# Designing a minibinder for nucleoid-associated protein A2X86_05600

A phenylalanine at the very end of the chain is the only aromatic residue in this site on nucleoid-associated protein A2X86_05600, from Bdellovibrionales. Most of the site is helical and rich in methionine, glutamine and leucine. Every structure and effect on binding described here comes from computation, not experiment.

Target sequence: MTKNLNSLLKQAQQMQQKMTILQKELETREIEVSSGGGMIKIKINGKQQILGLKINKECVDVNDMDTLEDLLKTSINQAVKDSQEMVSQAMSKVTGGMSIPGLF

Starting binder sequence: SSSEDERLALLRRIYPLLIRLFFVISFNDFSDEKAREIDRIWDEFLEAIRDLASNRIDEDDAERAVRRIYRKLISLARSVSRELAARAASSS

The predicted pose of the binder on its target:
Amino acid sequence: MTKNLNSLLKQAQQMQQKMTILQKELETREIEVSSGGGMIKIKINGKQQILGLKINKECVDVNDMDTLEDLLKTSINQAVKDSQEMVSQAMSKVTGGMSIPGLF
Amino acid sequence: SSSEDERLALLRRIYPLLIRLFFVISFNDFSDEKAREIDRIWDEFLEAIRDLASNRIDEDDAERAVRRIYRKLISLARSVSRELAARAASSS
């Protein structure tokens, strides 16, 4: 019984350290998402903050802004999804591969 | 020993919930107040296990401490879940 409590304590302390380190790393880790054949490039971090947006002039038609707006929406939604997947994968590694419901 | 087994089982249920809530709060743009709240619950969890492992608290105090941590955790989980559901409804 005491062995089980001491084991849980050690496990929980080590996990708390791992989570704090991972949190700091993921907050600053940048990923770049390229869409529209490279016409849109977005940098995003683990907190889903968009850090950069580049639009290639070749995809801009001032007489058809709806197409650009649709491409941007799609690109941003993909960047958010990729950020969420990055965090989810990191969380999986820390928890030994267990799914954590409610975070998507 | 049945009471002790139940406390250990409850602690083992609390542990993965703490991990899940920590990540959800950390990476879904929740307030600093919620971030501090999950940190405090985590610290209380560690202190409760330490007190139990060292026999520093009696059985009634141990039961109250573990149940208090669980109630705080569930209350926080419900608050986080409601906010995420509200965000999903407004973004669709």

Each candidate is made from, and compared with, the best design so far, called the template.

1. Would valine in place of Phe27, with phenylalanine in place of Trp42, be expected to raise or lower binding? Lower it greatly, most likely. On binder helix 1, Phe27 touches the target's Gln23, Leu26, Gly46 and Val87, whereas valine meets Val87 and Ser88 and lacks the backbone hydrogen bond to Gln48. On helix 2, the smaller ring at 42 keeps target Gln16 but trades Met19 for Ala12. Two hydrophobic side chains shrink together, so neither can be blamed alone.

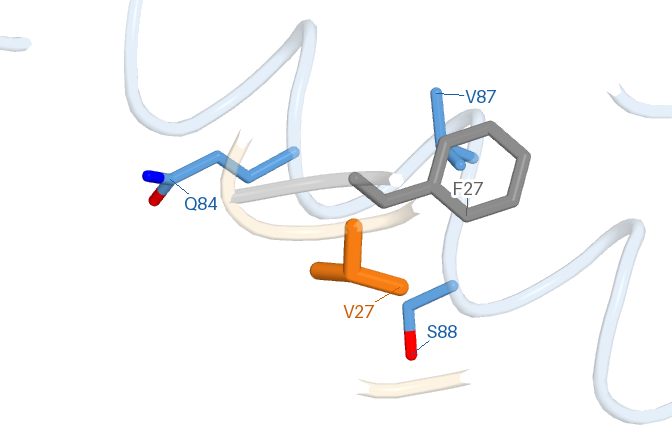
Valine (orange) in place of Phe27 (gray), with target Gln84, Val87 and Ser88 (blue) and the old binder laid onto the new pose. The close-ups each come from a single predicted structure, whose polar contacts are dashed; the text goes by what most predictions agree on, which may be fewer bonds.

2. Does tyrosine in place of Ile49 compromise predicted binding? Yes, it does. The isoleucine, on helix 2, rests against the target's Leu5, Leu8 and Leu9. Tyrosine loses Leu5, although binder Leu52 picks it up. A flat ring with a polar tip probably fits this leucine cluster less well than a compact, branched side chain.

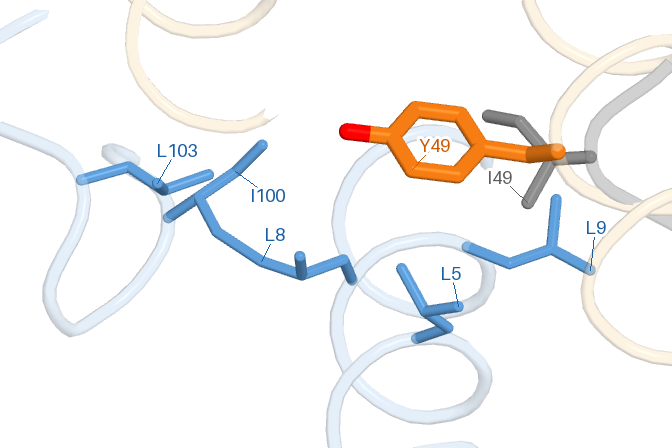
Tyrosine in place of Ile49, with target Leu5, Leu8, Leu9, Ile100 and Leu103.

3. Is aspartate in place of Pro16 harmful or helpful to the modelled complex? Helpful, and this candidate becomes the template. The proline has no lasting contact with the target, while aspartate lies against target Met98. Binder Ile19 also gains Met98, and binder Leu8 reaches target Asn4. Proline lacks the backbone hydrogen that helices use for bonding, so a more regular helix 1 may matter as much as the new side chain.

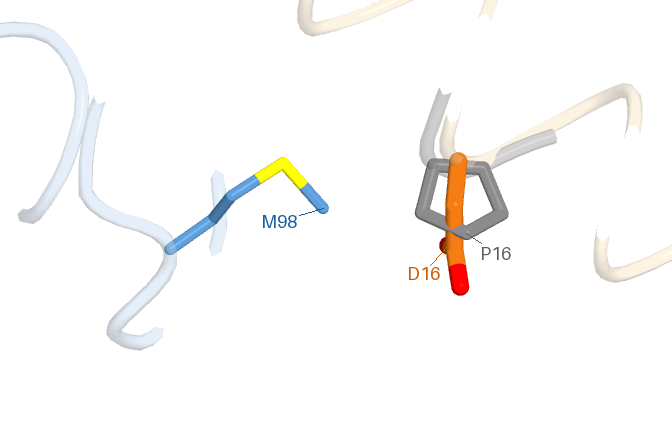
Aspartate in place of Pro16, with target Met98.

4. Relative to the template, would tryptophan in place of Tyr15 be expected to raise or lower binding? Lower it, most likely. From helix 1, tyrosine covers the target's Gln11, Ala12 and Met15, and tryptophan gives up Gln11. Nearby, binder Ile19 exchanges target Met98 for Val94 and Thr95. The larger ring seems to rearrange the surrounding packing without improving it.

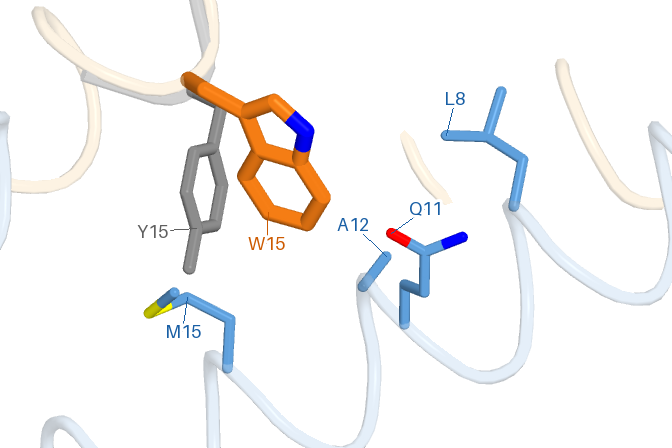
Tryptophan in place of Tyr15, with target Leu8, Gln11, Ala12 and Met15 and the old binder laid onto the new pose.

5. Do lysine in place of Tyr15 and tyrosine in place of Phe23 compromise binding? Yes, it is predicted to weaken. Lysine touches only target Leu8, leaving the patch the ring covered. Farther along helix 1, the new tyrosine keeps target Met91 and Ile100 but swaps Met19 and Leu22 for Val87. Both mutations bring polar groups to largely nonpolar surfaces, and either could be responsible.

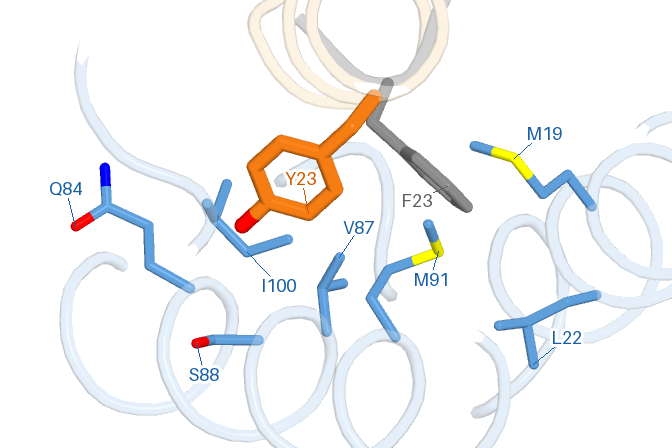
Tyrosine in place of Phe23, with target residues including Met19, Leu22, Val87, Met91 and Ile100.

6. Is methionine in place of Ile49 harmful or helpful to the complex? Harmful, by prediction. Methionine reaches the same target leucines, Leu5, Leu8 and Leu9, so the local contacts do not explain the result. Its flexibility may carry a cost, as may the separation of binder Ile19 and Arg20 from target Met98.

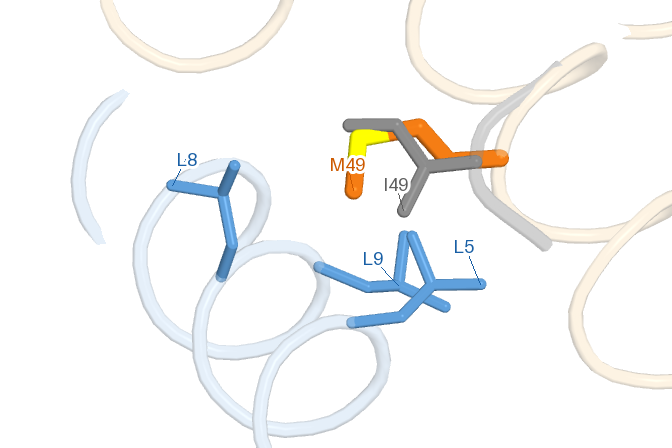
Methionine in place of Ile49, with target Leu5, Leu8 and Leu9.

7. Would asparagine in place of Trp42 be expected to raise or lower binding? Lower it sharply, most likely. Tryptophan lies across the target's Gln16 and Met19, while asparagine offers just a hydrogen bond to Gln16. The binder shifts, its Asp43 loses a hydrogen bond to that glutamine, and its Leu46 leaves target Ala12. A small amide apparently cannot replace the broad face of an indole ring.

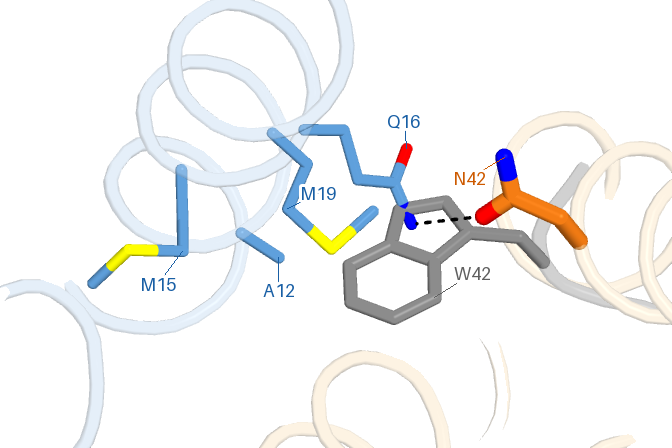
Asparagine in place of Trp42, with target Ala12, Met15, Gln16 and Met19.

8. Does valine in place of Phe27, on its own, compromise binding? It doesn't; predicted binding strengthens, and the mutation joins Asp16 in the template. The backbone hydrogen bond to target Gln48 survives. The side chain keeps target Val87 and leaves Gln23, Leu26, Gly46 and Lys47 for Gln84, Ser88 and Ile100. Binder Ile19, Phe22 and Phe23 gain target Thr95, Met91 and Ser88, respectively, suggesting that the smaller residue lets helix 1 settle against the target's last helix.

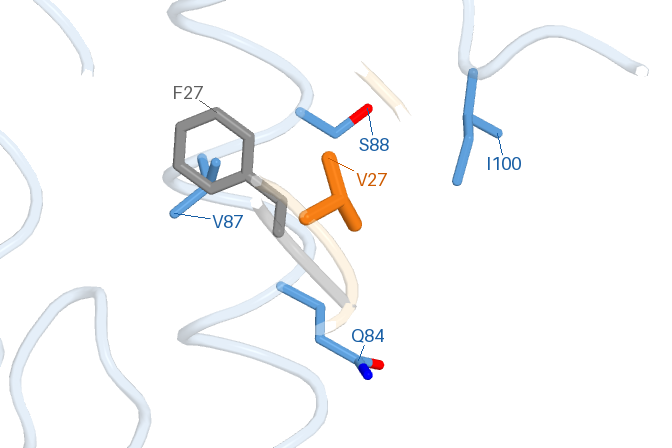
Valine in place of Phe27, with target Gln84, Val87, Ser88 and Ile100 and the old binder laid onto the new pose.

9. Is phenylalanine in place of Trp42, on its own, harmful or helpful to the modelled complex? Harmful. In this template, tryptophan contacts the target's Met15, Gln16 and Met19 and donates a hydrogen bond to the backbone of Ala12. Phenylalanine touches Ala12 and Gln16, but it has no side-chain donor and misses both methionines. This mutation is thus the likelier culprit in candidate 1, although the templates differ.

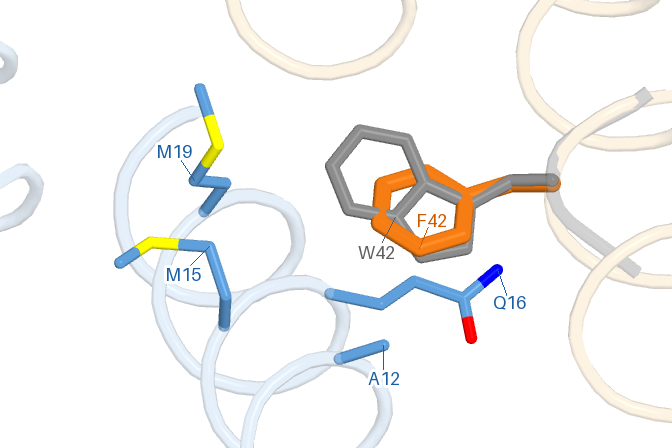
Phenylalanine in place of Trp42, with target Ala12, Met15, Gln16 and Met19.

10. Would isoleucine in place of Leu21, with asparagine in place of Asp29, be expected to raise or lower binding? Raise it, most likely, and both enter the template. On helix 1, isoleucine only grazes target Leu103, which leucine pressed against. In the following loop, asparagine gives up a salt bridge with target Lys47 and contact with Gln48, but stays against the lysine and hydrogen-bonds to its backbone. Binder Phe45 also gains target Ala12. The new bond may help, but neither mutation is tested alone.

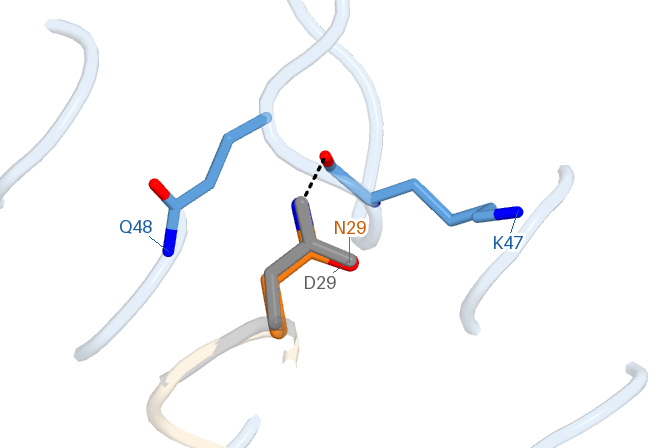
Asparagine in place of Asp29, with target Lys47 and Gln48.

11. Does arginine in place of Ser26 compromise binding? Yes, computed binding falls. This helix 1 serine just brushes the target's Gln23, Val87 and Met91. Arginine makes fuller contact with Gln23 and Met91, but binder Arg20, Phe22 and Asn29 lose their packing against target Met98, Gln23 and Lys47, respectively. The long, charged side chain probably crowds its neighbours.

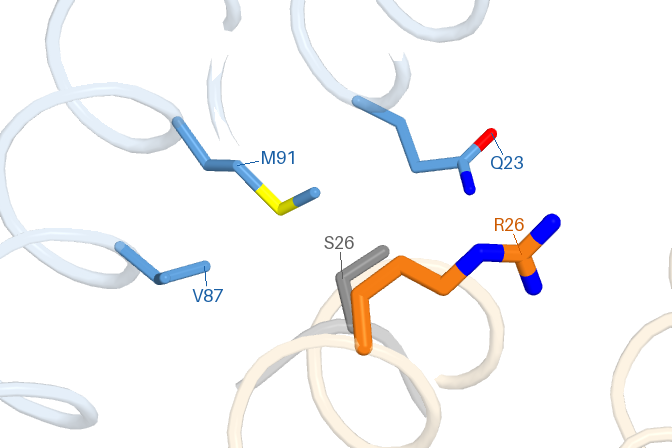
Arginine in place of Ser26, with target Gln23, Val87 and Met91.

12. Are isoleucine in place of Leu11 and leucine in place of Phe45 harmful or helpful to the complex? Very harmful, by prediction. In the template, Leu11 on helix 1 skims target Leu5 and Leu8, and Phe45 on helix 2 meets target Ala12. The candidate cannot be placed reliably on the target, so there are no new contacts to explain the loss. Disturbed packing between the binder's own helices is one possibility.

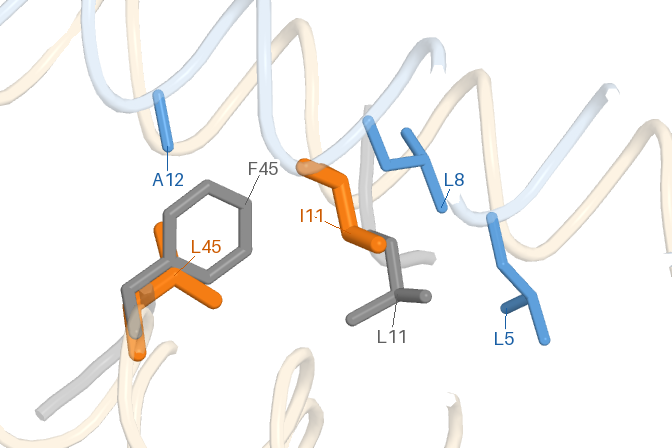
Isoleucine in place of Leu11 and leucine in place of Phe45, with target Leu5, Leu8 and Ala12.

13. Would methionine in place of Tyr15, with serine in place of Phe22, be expected to raise or lower binding? Lower it a great deal, most likely. Methionine retains target Gln11 and Ala12 but loses Leu8 and Met15. Serine retains target Met19 but loses Gln23 and Met91. Binder Trp42 also forfeits target Met19 and its hydrogen bond to Ala12. Stripping two rings from helix 1 probably leaves less surface buried, though each mutation's share is unknown.

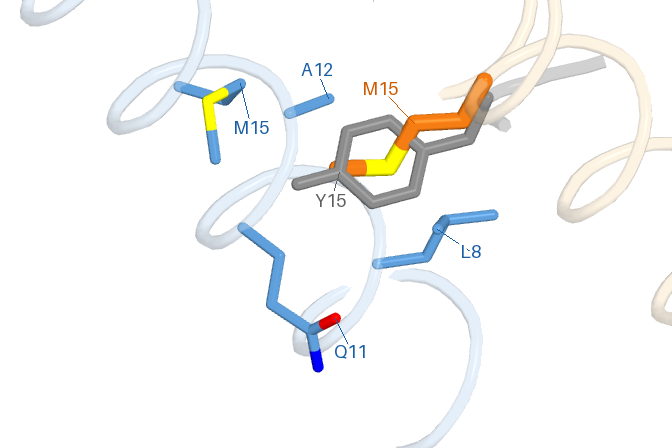
Methionine in place of Tyr15, with target Leu8, Gln11, Ala12 and Met15.

14. Does tyrosine in place of Glu4 compromise binding? No, predicted binding is about the same, and the template is unchanged. Both residues touch target Met1 from the start of helix 1, and tyrosine adds a hydrogen bond to its backbone. A bond to a presumably mobile chain end may be worth little.

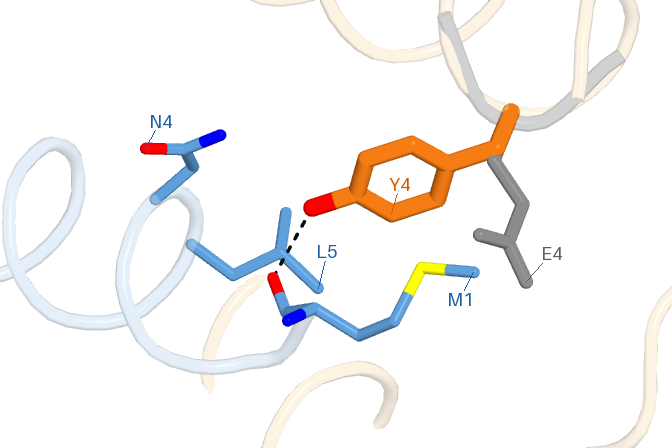
Tyrosine in place of Glu4, with target Met1, Asn4 and Leu5.

15. Are tyrosine in place of Phe22 and serine in place of Ala77 harmful or helpful to the modelled complex? Harmful. Tyrosine keeps the target's Met19, Gln23 and Met91. On helix 3, serine holds target Phe104 but loses Leu103. Binder Ser26 gains a hydrogen bond to target Gln23, while binder Asp32 loses its salt bridge with target Lys47. Each mutation adds a hydroxyl beside hydrophobic residues, and either could be costly to bury.

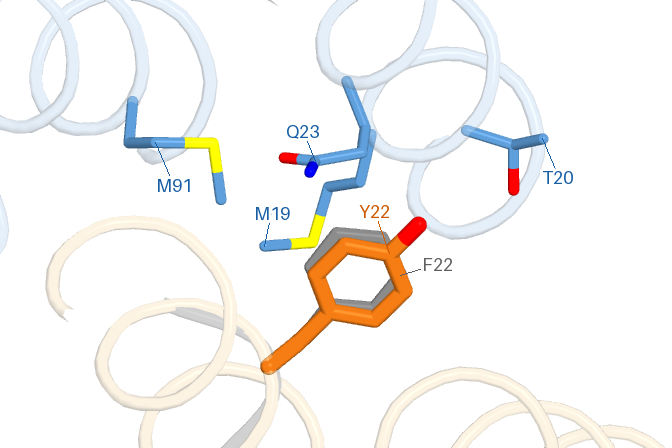
Tyrosine in place of Phe22, with target Met19, Thr20, Gln23 and Met91.

16. Would methionine in place of Val27, with asparagine in place of Asp43, be expected to raise or lower binding? Lower it steeply, most likely. Methionine keeps target Gln84, Val87 and Ser88 and makes a backbone hydrogen bond to Gln48. Asparagine, on helix 2, preserves the hydrogen bond to target Gln16. These contacts do not explain the drop. Elsewhere, binder Arg20 and Phe23 lose target Met98 and Ser92, respectively, and the salt bridge to target Lys47 disappears, hinting at a wider disturbance from either mutation or both.

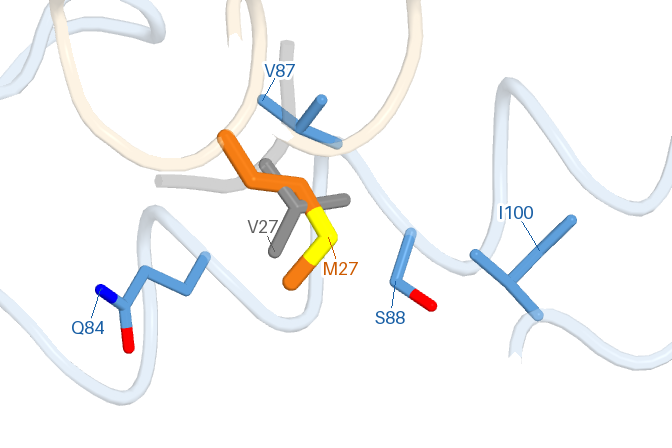
Methionine in place of Val27, with target Gln84, Val87, Ser88 and Ile100.

The best design is candidate 10, which carries aspartate in place of Pro16, isoleucine in place of Leu21, valine in place of Phe27 and asparagine in place of Asp29. It is predicted to bind far better than the starting design, with a confidently modelled interface.

Final binder sequence: SSSEDERLALLRRIYDLLIRIFFVISVNNFSDEKAREIDRIWDEFLEAIRDLASNRIDEDDAERAVRRIYRKLISLARSVSRELAARAASSS

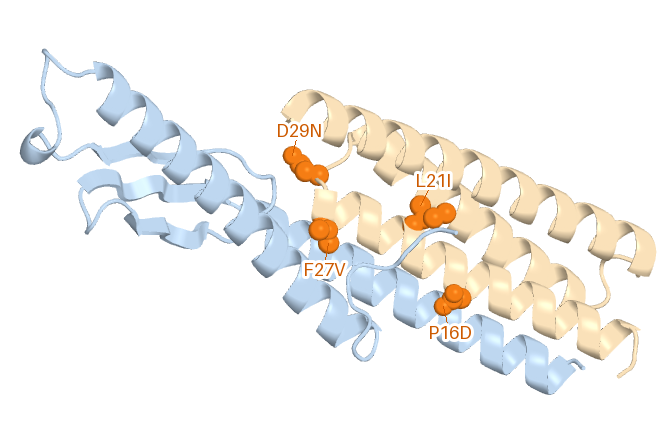
The whole final complex, with the target pale blue, the binder pale orange and the side chains that differ from the start as orange spheres.

The predictions favor a broad hydrophobic face against the target's first helix. Binder position 42 does best with tryptophan, which spans target Met15, Gln16 and Met19 and bonds to the backbone of Ala12. Position 15 prefers tyrosine, and position 49 prefers branched isoleucine among the target's leucines.

Toward the target's last helix and tail, the favored binder presents Ile19, Phe22 and Phe23, with a small residue at 26 and a compact valine at 27. Its helix 3 covers target Leu103 and Phe104. Aspartate is preferred to proline at binder position 16, and polar side chains complete the interface, with binder Asn29 and Asp32 at target Lys47 and binder Asp43 at target Gln16.

The predictions argue against shrinking binder Trp42, enlarging Tyr15, putting arginine at 26, or exchanging Ile49 for tyrosine or methionine. Added hydroxyls at 22, 23 and 77, the loss of rings at 15, 22 and 45, and methionine at 27 also look unfavorable, though that evidence comes only from paired mutations.